Engineer: The target is the phosphohistidine phosphatase SixA from Symmachiella, or possibly one domain of it: MDLYIIRHGIAADLAPSDRERPLTPPGKEQMRQMAAWLAKQGTIPQKIISSPLVRAVQTAEILRDGVGLDAEDMLISNIMAPGADPQKLCELLQETPAQSVAIVGHAPDVQVYTSFFAGGGWLSFGRANIASLEIHGSPCAEHGLLRWFVSPRMLGF

The starting design is a 90-residue minibinder: QRLDEAARARFREQFRELVERAREFAAAARARGKTGIRAYVIDVLGLEWILAIDLDSEDEIVGIFRRDAGVPFPLVERVDDSDDRRRRRR

Folding the sequences together gives this model.
Amino acid sequence: MDLYIIRHGIAADLAPSDRERPLTPPGKEQMRQMAAWLAKQGTIPQKIISSPLVRAVQTAEILRDGVGLDAEDMLISNIMAPGADPQKLCELLQETPAQSVAIVGHAPDVQVYTSFFAGGGWLSFGRANIASLEIHGSPCAEHGLLRWFVSPRMLGF
Amino acid sequence: QRLDEAARARFREQFRELVERAREFAAAARARGKTGIRAYVIDVLGLEWILAIDLDSEDEIVGIFRRDAGVPFPLVERVDDSDDRRRRRR
Repeated sequence: MDLYIIRHGIAADLAPSDRERPLTPPGKEQMRQMAAWLAKQGTIPQKIISSPLVRAVQTAEILRDGVGLDAEDMLISNIMAPGADPQKLCELLQETPAQSVAIVGHAPDVQVYTSFFAGGGWLSFGRANIASLEIHGSPCAEHGLLRWFVSPRMLGF
Repeated sequence: QRLDEAARARFREQFRELVERAREFAAAARARGKTGIRAYVIDVLGLEWILAIDLDSEDEIVGIFRRDAGVPFPLVERVDDSDDRRRRRR
């Protein structure tokens, strides 16, 4: 399984609640550029699984549209909400009939998931950063080979 | 399906080495008053990697790529590897 671990784009500081904090206009544009870059690489996820928080859903929707996926290719899961649970994520991925999956979440959860699969290490994981892992066998601890890690800053966005 | 320990150890070693080497380069560069984004070419487990590091932000690692992957990096052209040249001469 190809796994893409994604931190949501730049979000507004002010909202009725933290759950409702949307992407900013620069955050939306940033995610459009990241989606276009992914499409250009030809490594398009078959499924996108998002946190239910507004900023993550908006990130996932922009990625979905930019890589040419349909609404049915996107899932919202409370497993991706703030508060990392690697065991539950493994169960979710094992139940997902796809060869490539993107997950959209939050810091520090995305660092926890990357470290869990790759067997240690810690990436700062700025907003809109993407880690690509190759999962060998079943999704579980230490089954992830890091393929690449990108930031908008590195790509000139 | 579970991987054997040799396969898991290889994945673990690669990732840890990449992150550790990036932190070492960042620390050394900062100690010399370097700033901005710097990219380093290193060998990890027989593969060449590009490590891109932003010395001006808390997000030190901004990219990790195989050198031969053909990924376009607008910022890679701003490489400063003077620390590598000094280390080679020791």

Where does it sit?

Analyst: Its first helix lies along the target's loops around G120 and E142. Its third strand pairs with the target's strand at F149 and S151, and nearby binder residues reach the target's W37, R153 and M154. All structures and binding outcomes here are computed predictions, not measurements.

Engineer: What's the verdict on Q14K, in the binder's first helix?

Analyst: Predicted to be very detrimental. Glutamine hydrogen-bonds to the backbone of target L146, whereas lysine just rests against target L145. Binder R16 and R23 also lose their hydrogen bonds to the target's backbone, so lysine may unsettle the helix more widely.

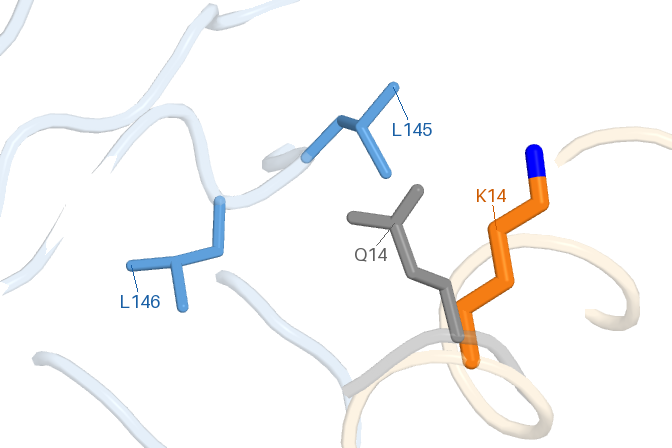
Q14K beside target L145 and L146, with the old side chain gray, the new one orange and the target's residues blue. Dashes in these pictures mark polar contacts in a single prediction; the description keeps to bonds found in a majority of the models.

Engineer: What is L3T+E60N likely to do to binding?

Analyst: Likely diminish it. Binder L3, in the N-terminal loop, lies against target H136 and H143 and makes a backbone hydrogen bond to H143. Threonine keeps none of this, and binder Q1 lets go of target S138. Binder E60 only grazes target S124, and asparagine makes no lasting contact. Losing leucine looks costlier, but the trial doesn't separate the two.

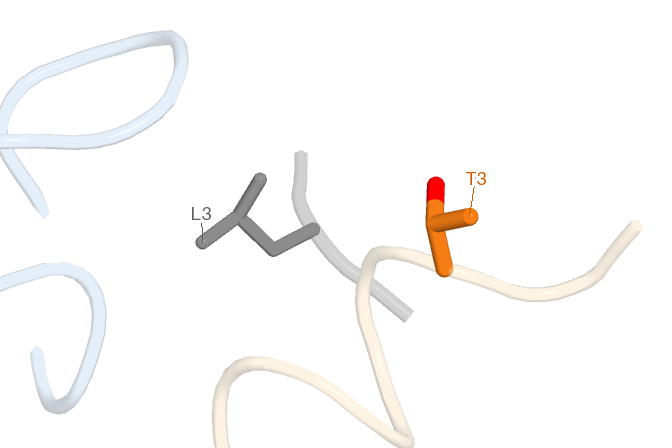
L3T, with the old binder laid onto the new pose and no target residue near enough to draw.

Engineer: Evaluate F15Q+F73L: better binder, worse or equivalent?

Analyst: A worse binder, as modelled. Binder F15, on the first helix, nestles among target T114, A118, G120, G121, L123 and L146. Glutamine hydrogen-bonds to that G120's backbone but no longer reaches the threonine or the leucines. In a binder loop, L73 gives up phenylalanine's contact with target M154. Both replacements shed nonpolar contact, so either could be responsible.

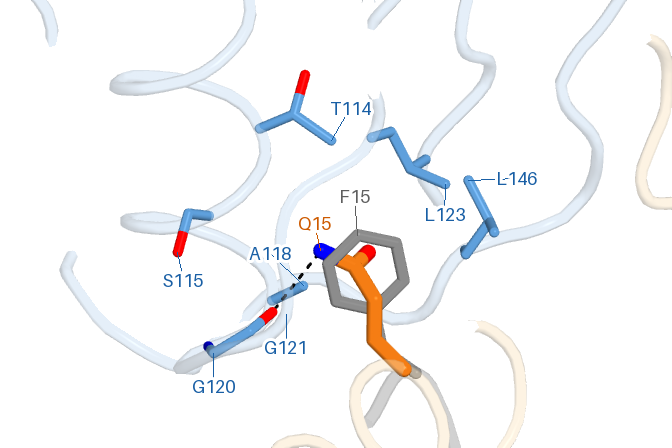
F15Q among target T114, A118, G120, G121, L123 and L146.

Engineer: Does F11M+I64R impair binding?

Analyst: Yes, severely in the prediction, which yields no reliable placement of the binder. Binder F11 normally sits against target H136, H143, G144 and L145, while binder I64 touches target L146 and F149 and pairs with the latter's backbone. Losing a ring or putting a charge in a greasy spot could each do harm, but there are no trustworthy new contacts to judge by.

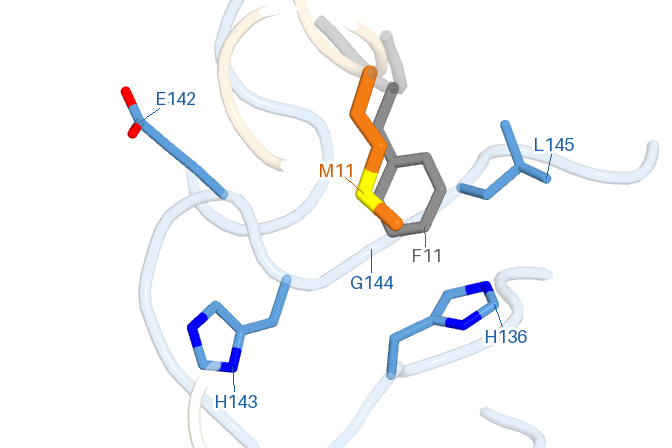
F11M with target H136, E142, H143, G144 and L145.

Engineer: Does F15M+L18Q leave binding intact?

Analyst: No, it is expected to impair it badly. Methionine holds none of binder F15's contacts, and Q18 loses the light touch that binder L18 has on target L146. The binder shifts, and its N-terminus loses hydrogen bonds to target S138 and H143. The helix's nonpolar face probably helps seat it, though the blame can't be divided.

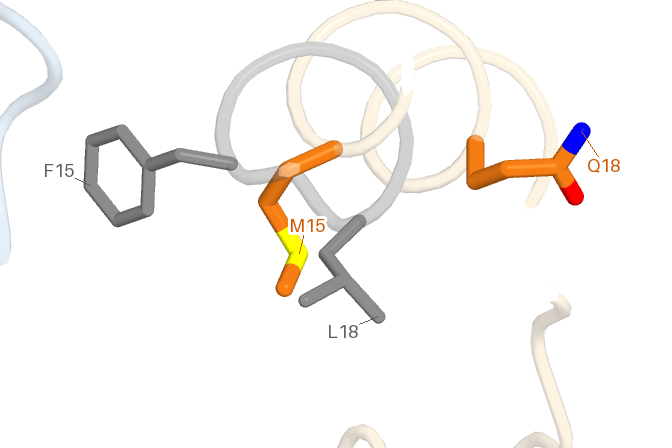
F15M+L18Q, with the old binder laid onto the new pose and no target residue within drawing range.

Engineer: Say whether I61E+V62H hurts or helps.

Analyst: Neither, by the prediction. Just before the binder's third strand, I61 leans on target L123 and F149; glutamate instead hydrogen-bonds to target S151. Binder V62 bonds to that serine through its backbone and touches target M154, whereas histidine lies against target F149. The two positions roughly trade partners, which may explain the tie. Neither replacement is kept.

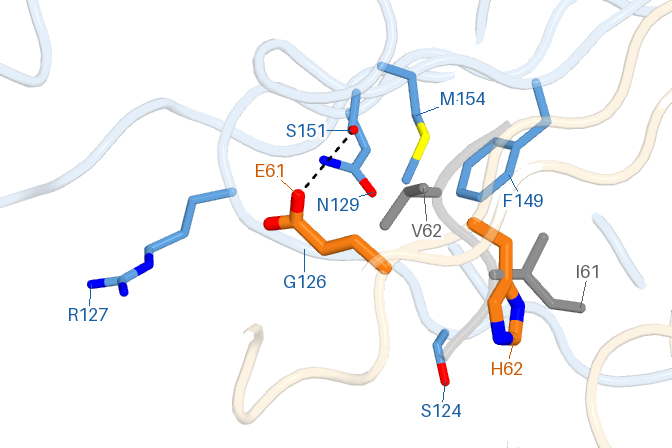
I61E+V62H near target S124, F149, S151 and M154.

Engineer: Your verdict on L3K?

Analyst: Strongly detrimental, as computed. Lysine loses leucine's hold on target H136 and H143. Binder Q1 also leaves target S138, and binder R8 loses its salt bridge to target E142. With threonine also losing contact here, I infer that a nonpolar side chain pins down the N-terminus.

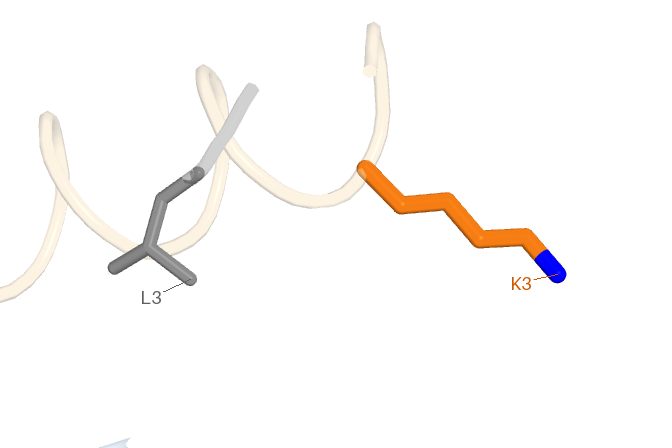
L3K, with the old binder laid onto the new pose and no target residue close enough to show.

Engineer: What would Q14A+F65Y likely do?

Analyst: Likely nothing much, and the starting design remains the best design so far. Alanine drops the hydrogen bond to target L146. On the binder's third strand, F65 touches target W37, W148, V150 and M154, and tyrosine retains only M154. The contacts don't explain why these losses are tolerated. They do suggest that Q14K's problem goes beyond a missing hydrogen bond.

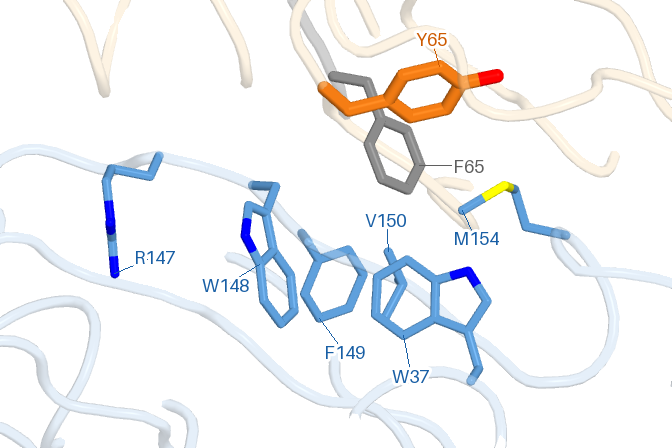
F65Y near target W37, W148, V150 and M154.

Engineer: Is F15W better, worse or equivalent?

Analyst: Predicted to be a much worse binder. Tryptophan keeps most of phenylalanine's neighbours and hydrogen-bonds to the backbone of target G120, but loses target T114. Binder R23, F65 and L75 lose contacts too. The larger ring may push the binder out of place. Taken with glutamine and methionine, this suggests a pocket that suits phenylalanine's particular shape.

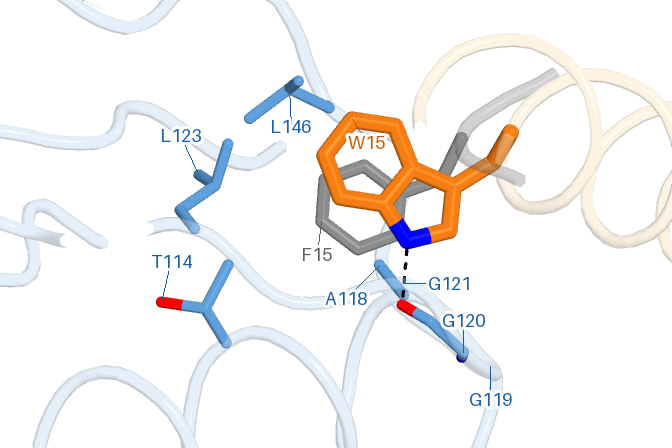
F15W among target T114, A118, G120, G121, L123 and L146.

Engineer: Does G63I impair binding?

Analyst: Yes, the predicted loss is large. Binder G63, in the third strand, brushes target F149 and M154, and isoleucine brushes only F149. Meanwhile binder Q14 and R16 lose their hydrogen bonds to the target's backbone, and binder F15 loses target T114. A branched side chain may crowd the space between strand and helix.

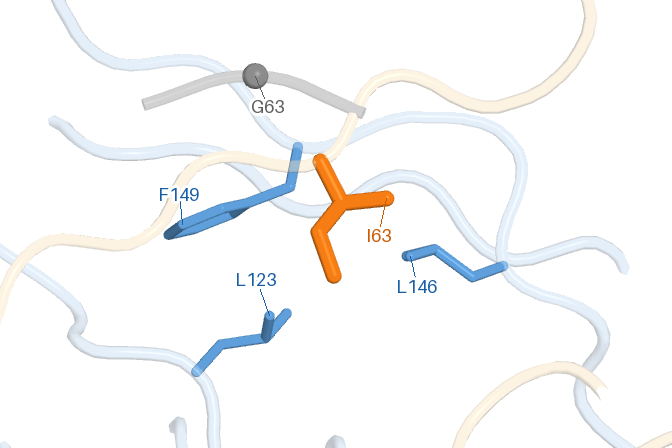
G63I near target L123, L146 and F149, with the old binder laid onto the new pose.

Engineer: Is binding left intact by R8E?

Analyst: No, modelled binding falls sharply. Binder R8, early in the first helix, lies against target E142 and H143 and forms a salt bridge with E142. Glutamate makes no stable contact, plausibly because like charges replace an attractive pair.

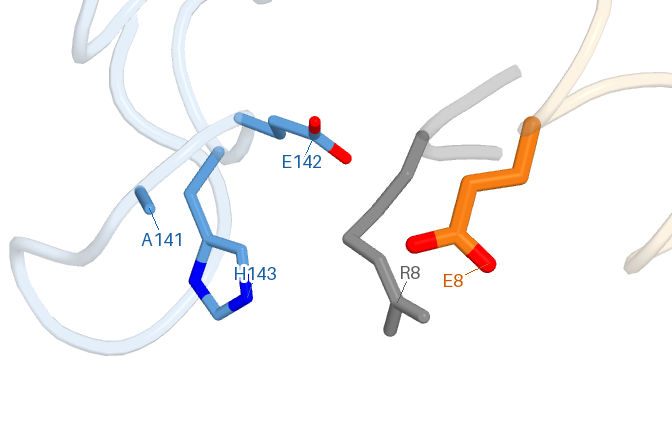
R8E near target A141, E142 and H143.

Engineer: Does I37Q hurt or help?

Analyst: It is predicted to help, and it gives the best design so far. Binder I37, in the first strand, presses against target R153, which glutamine only skims. Elsewhere, binder R12 gains a backbone hydrogen bond with target A118 and binder V19 meets target L123, while binder Q1 loses its backbone pairing with target S138. A polar side chain may be a better neighbour for arginine, but the local contacts don't account for the gain.

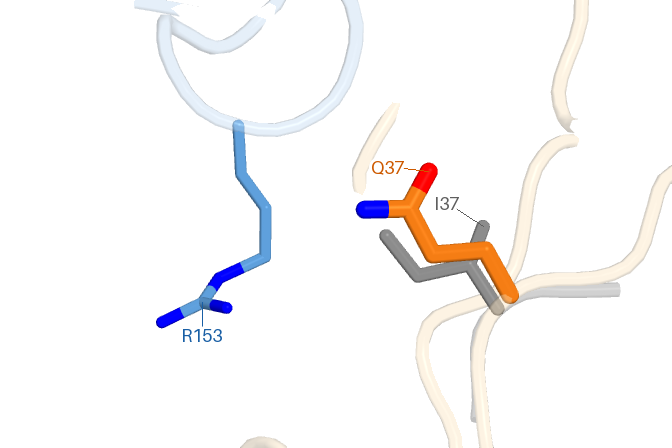
I37Q beside target R153.

Engineer: With Q37 carried forward, what's the verdict on Q1M+F11R?

Analyst: Detrimental, according to the prediction. Binder Q1 now hardly touches the target, whereas M1 makes backbone hydrogen bonds with target S138. Binder R11 keeps phenylalanine's neighbours and adds a hydrogen bond to target H136, though binder R12 loses its bond with target A118. Partly burying a charge might outweigh the new bonds, but neither replacement is tested alone.

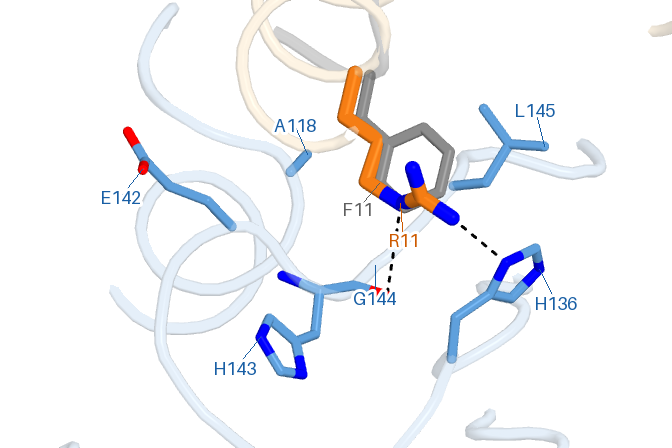
F11R among target H136, E142, H143, G144 and L145.

Engineer: What is R8M likely to do?

Analyst: Likely diminish binding a great deal. Methionine touches target H143 but cannot replace the salt bridge to target E142, and binder L3, R12 and Q14 lose hydrogen bonds. Since a neutral side chain also fares badly, the positive charge itself appears to matter.

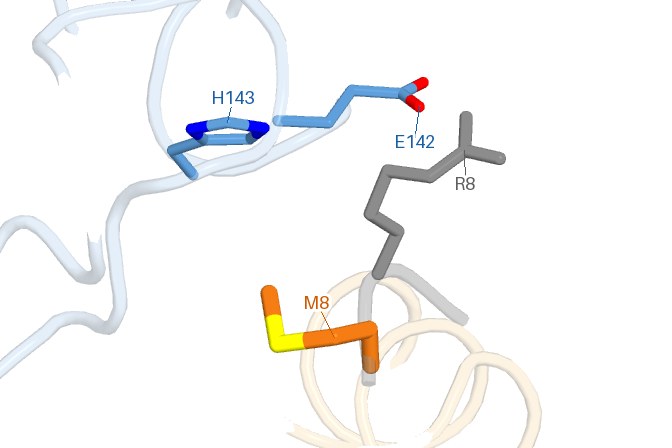
R8M beside target E142 and H143.

Engineer: Evaluate V62S+V71I: better, worse or equivalent?

Analyst: A better binder in the prediction, so both replacements are kept. Serine preserves valine's backbone hydrogen bonds with target S151 and its contact with target M154, but not with target R153. In a binder loop, V71 touches only target W37, while the longer isoleucine also reaches target W148 and V150. Binder D56 gains a salt bridge with target R153. Fuller coverage of the nonpolar patch is a plausible cause, but neither replacement can be credited alone.

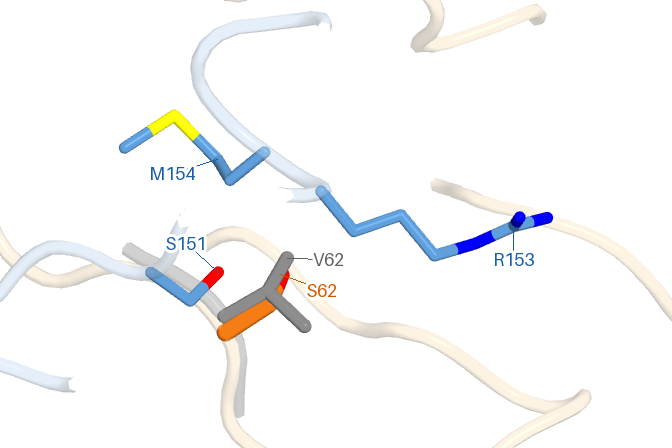
V62S beside target S151, R153 and M154.

Engineer: Which design comes out best overall?

Analyst: The one carrying I37Q+V62S+V71I, with a confidently modelled interface and far better predicted binding than the start: QRLDEAARARFREQFRELVERAREFAAAARARGKTGQRAYVIDVLGLEWILAIDLDSEDEISGIFRRDAGIPFPLVERVDDSDDRRRRRR

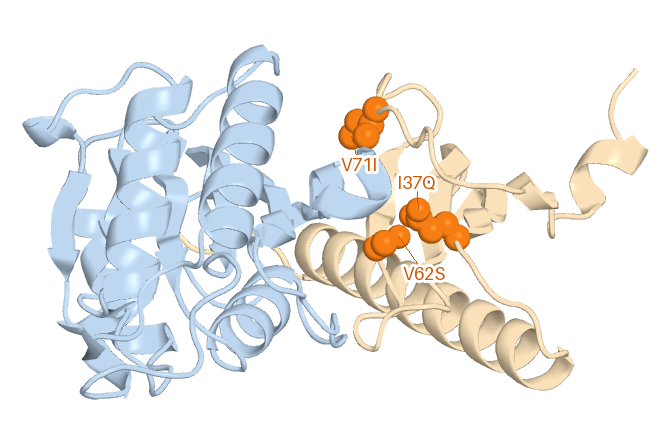
The whole final complex, with the target pale blue, the binder pale orange and the side chains that differ from the start as orange spheres.

Engineer: So what does this target want from a binder?

Analyst: At the binder's N-terminus and first helix, the predictions favor leucine at 3 against the target's histidines, arginine at 8 facing target E142, and phenylalanine at 15 beside target L123 and L146. These have the clearest support, and phenylalanine at 11 also seems preferred.

Along the third strand, they favor backbone pairing with target F149 and S151, glycine at 63 and probably a nonpolar residue at 64. Position 62 appears more forgiving. Beyond it, they favor glutamine at 37 and, as a pair, serine at 62 with isoleucine at 71, the latter covering target W37, W148 and V150. Binder D54 and D56 complement target R153, though neither is varied.

They disfavor lysine at 3 or 14, glutamate or methionine at 8, tryptophan at 15 and isoleucine at 63. An added hydrogen bond is no guarantee of better predicted binding, especially when it comes at the expense of a well-fitted ring.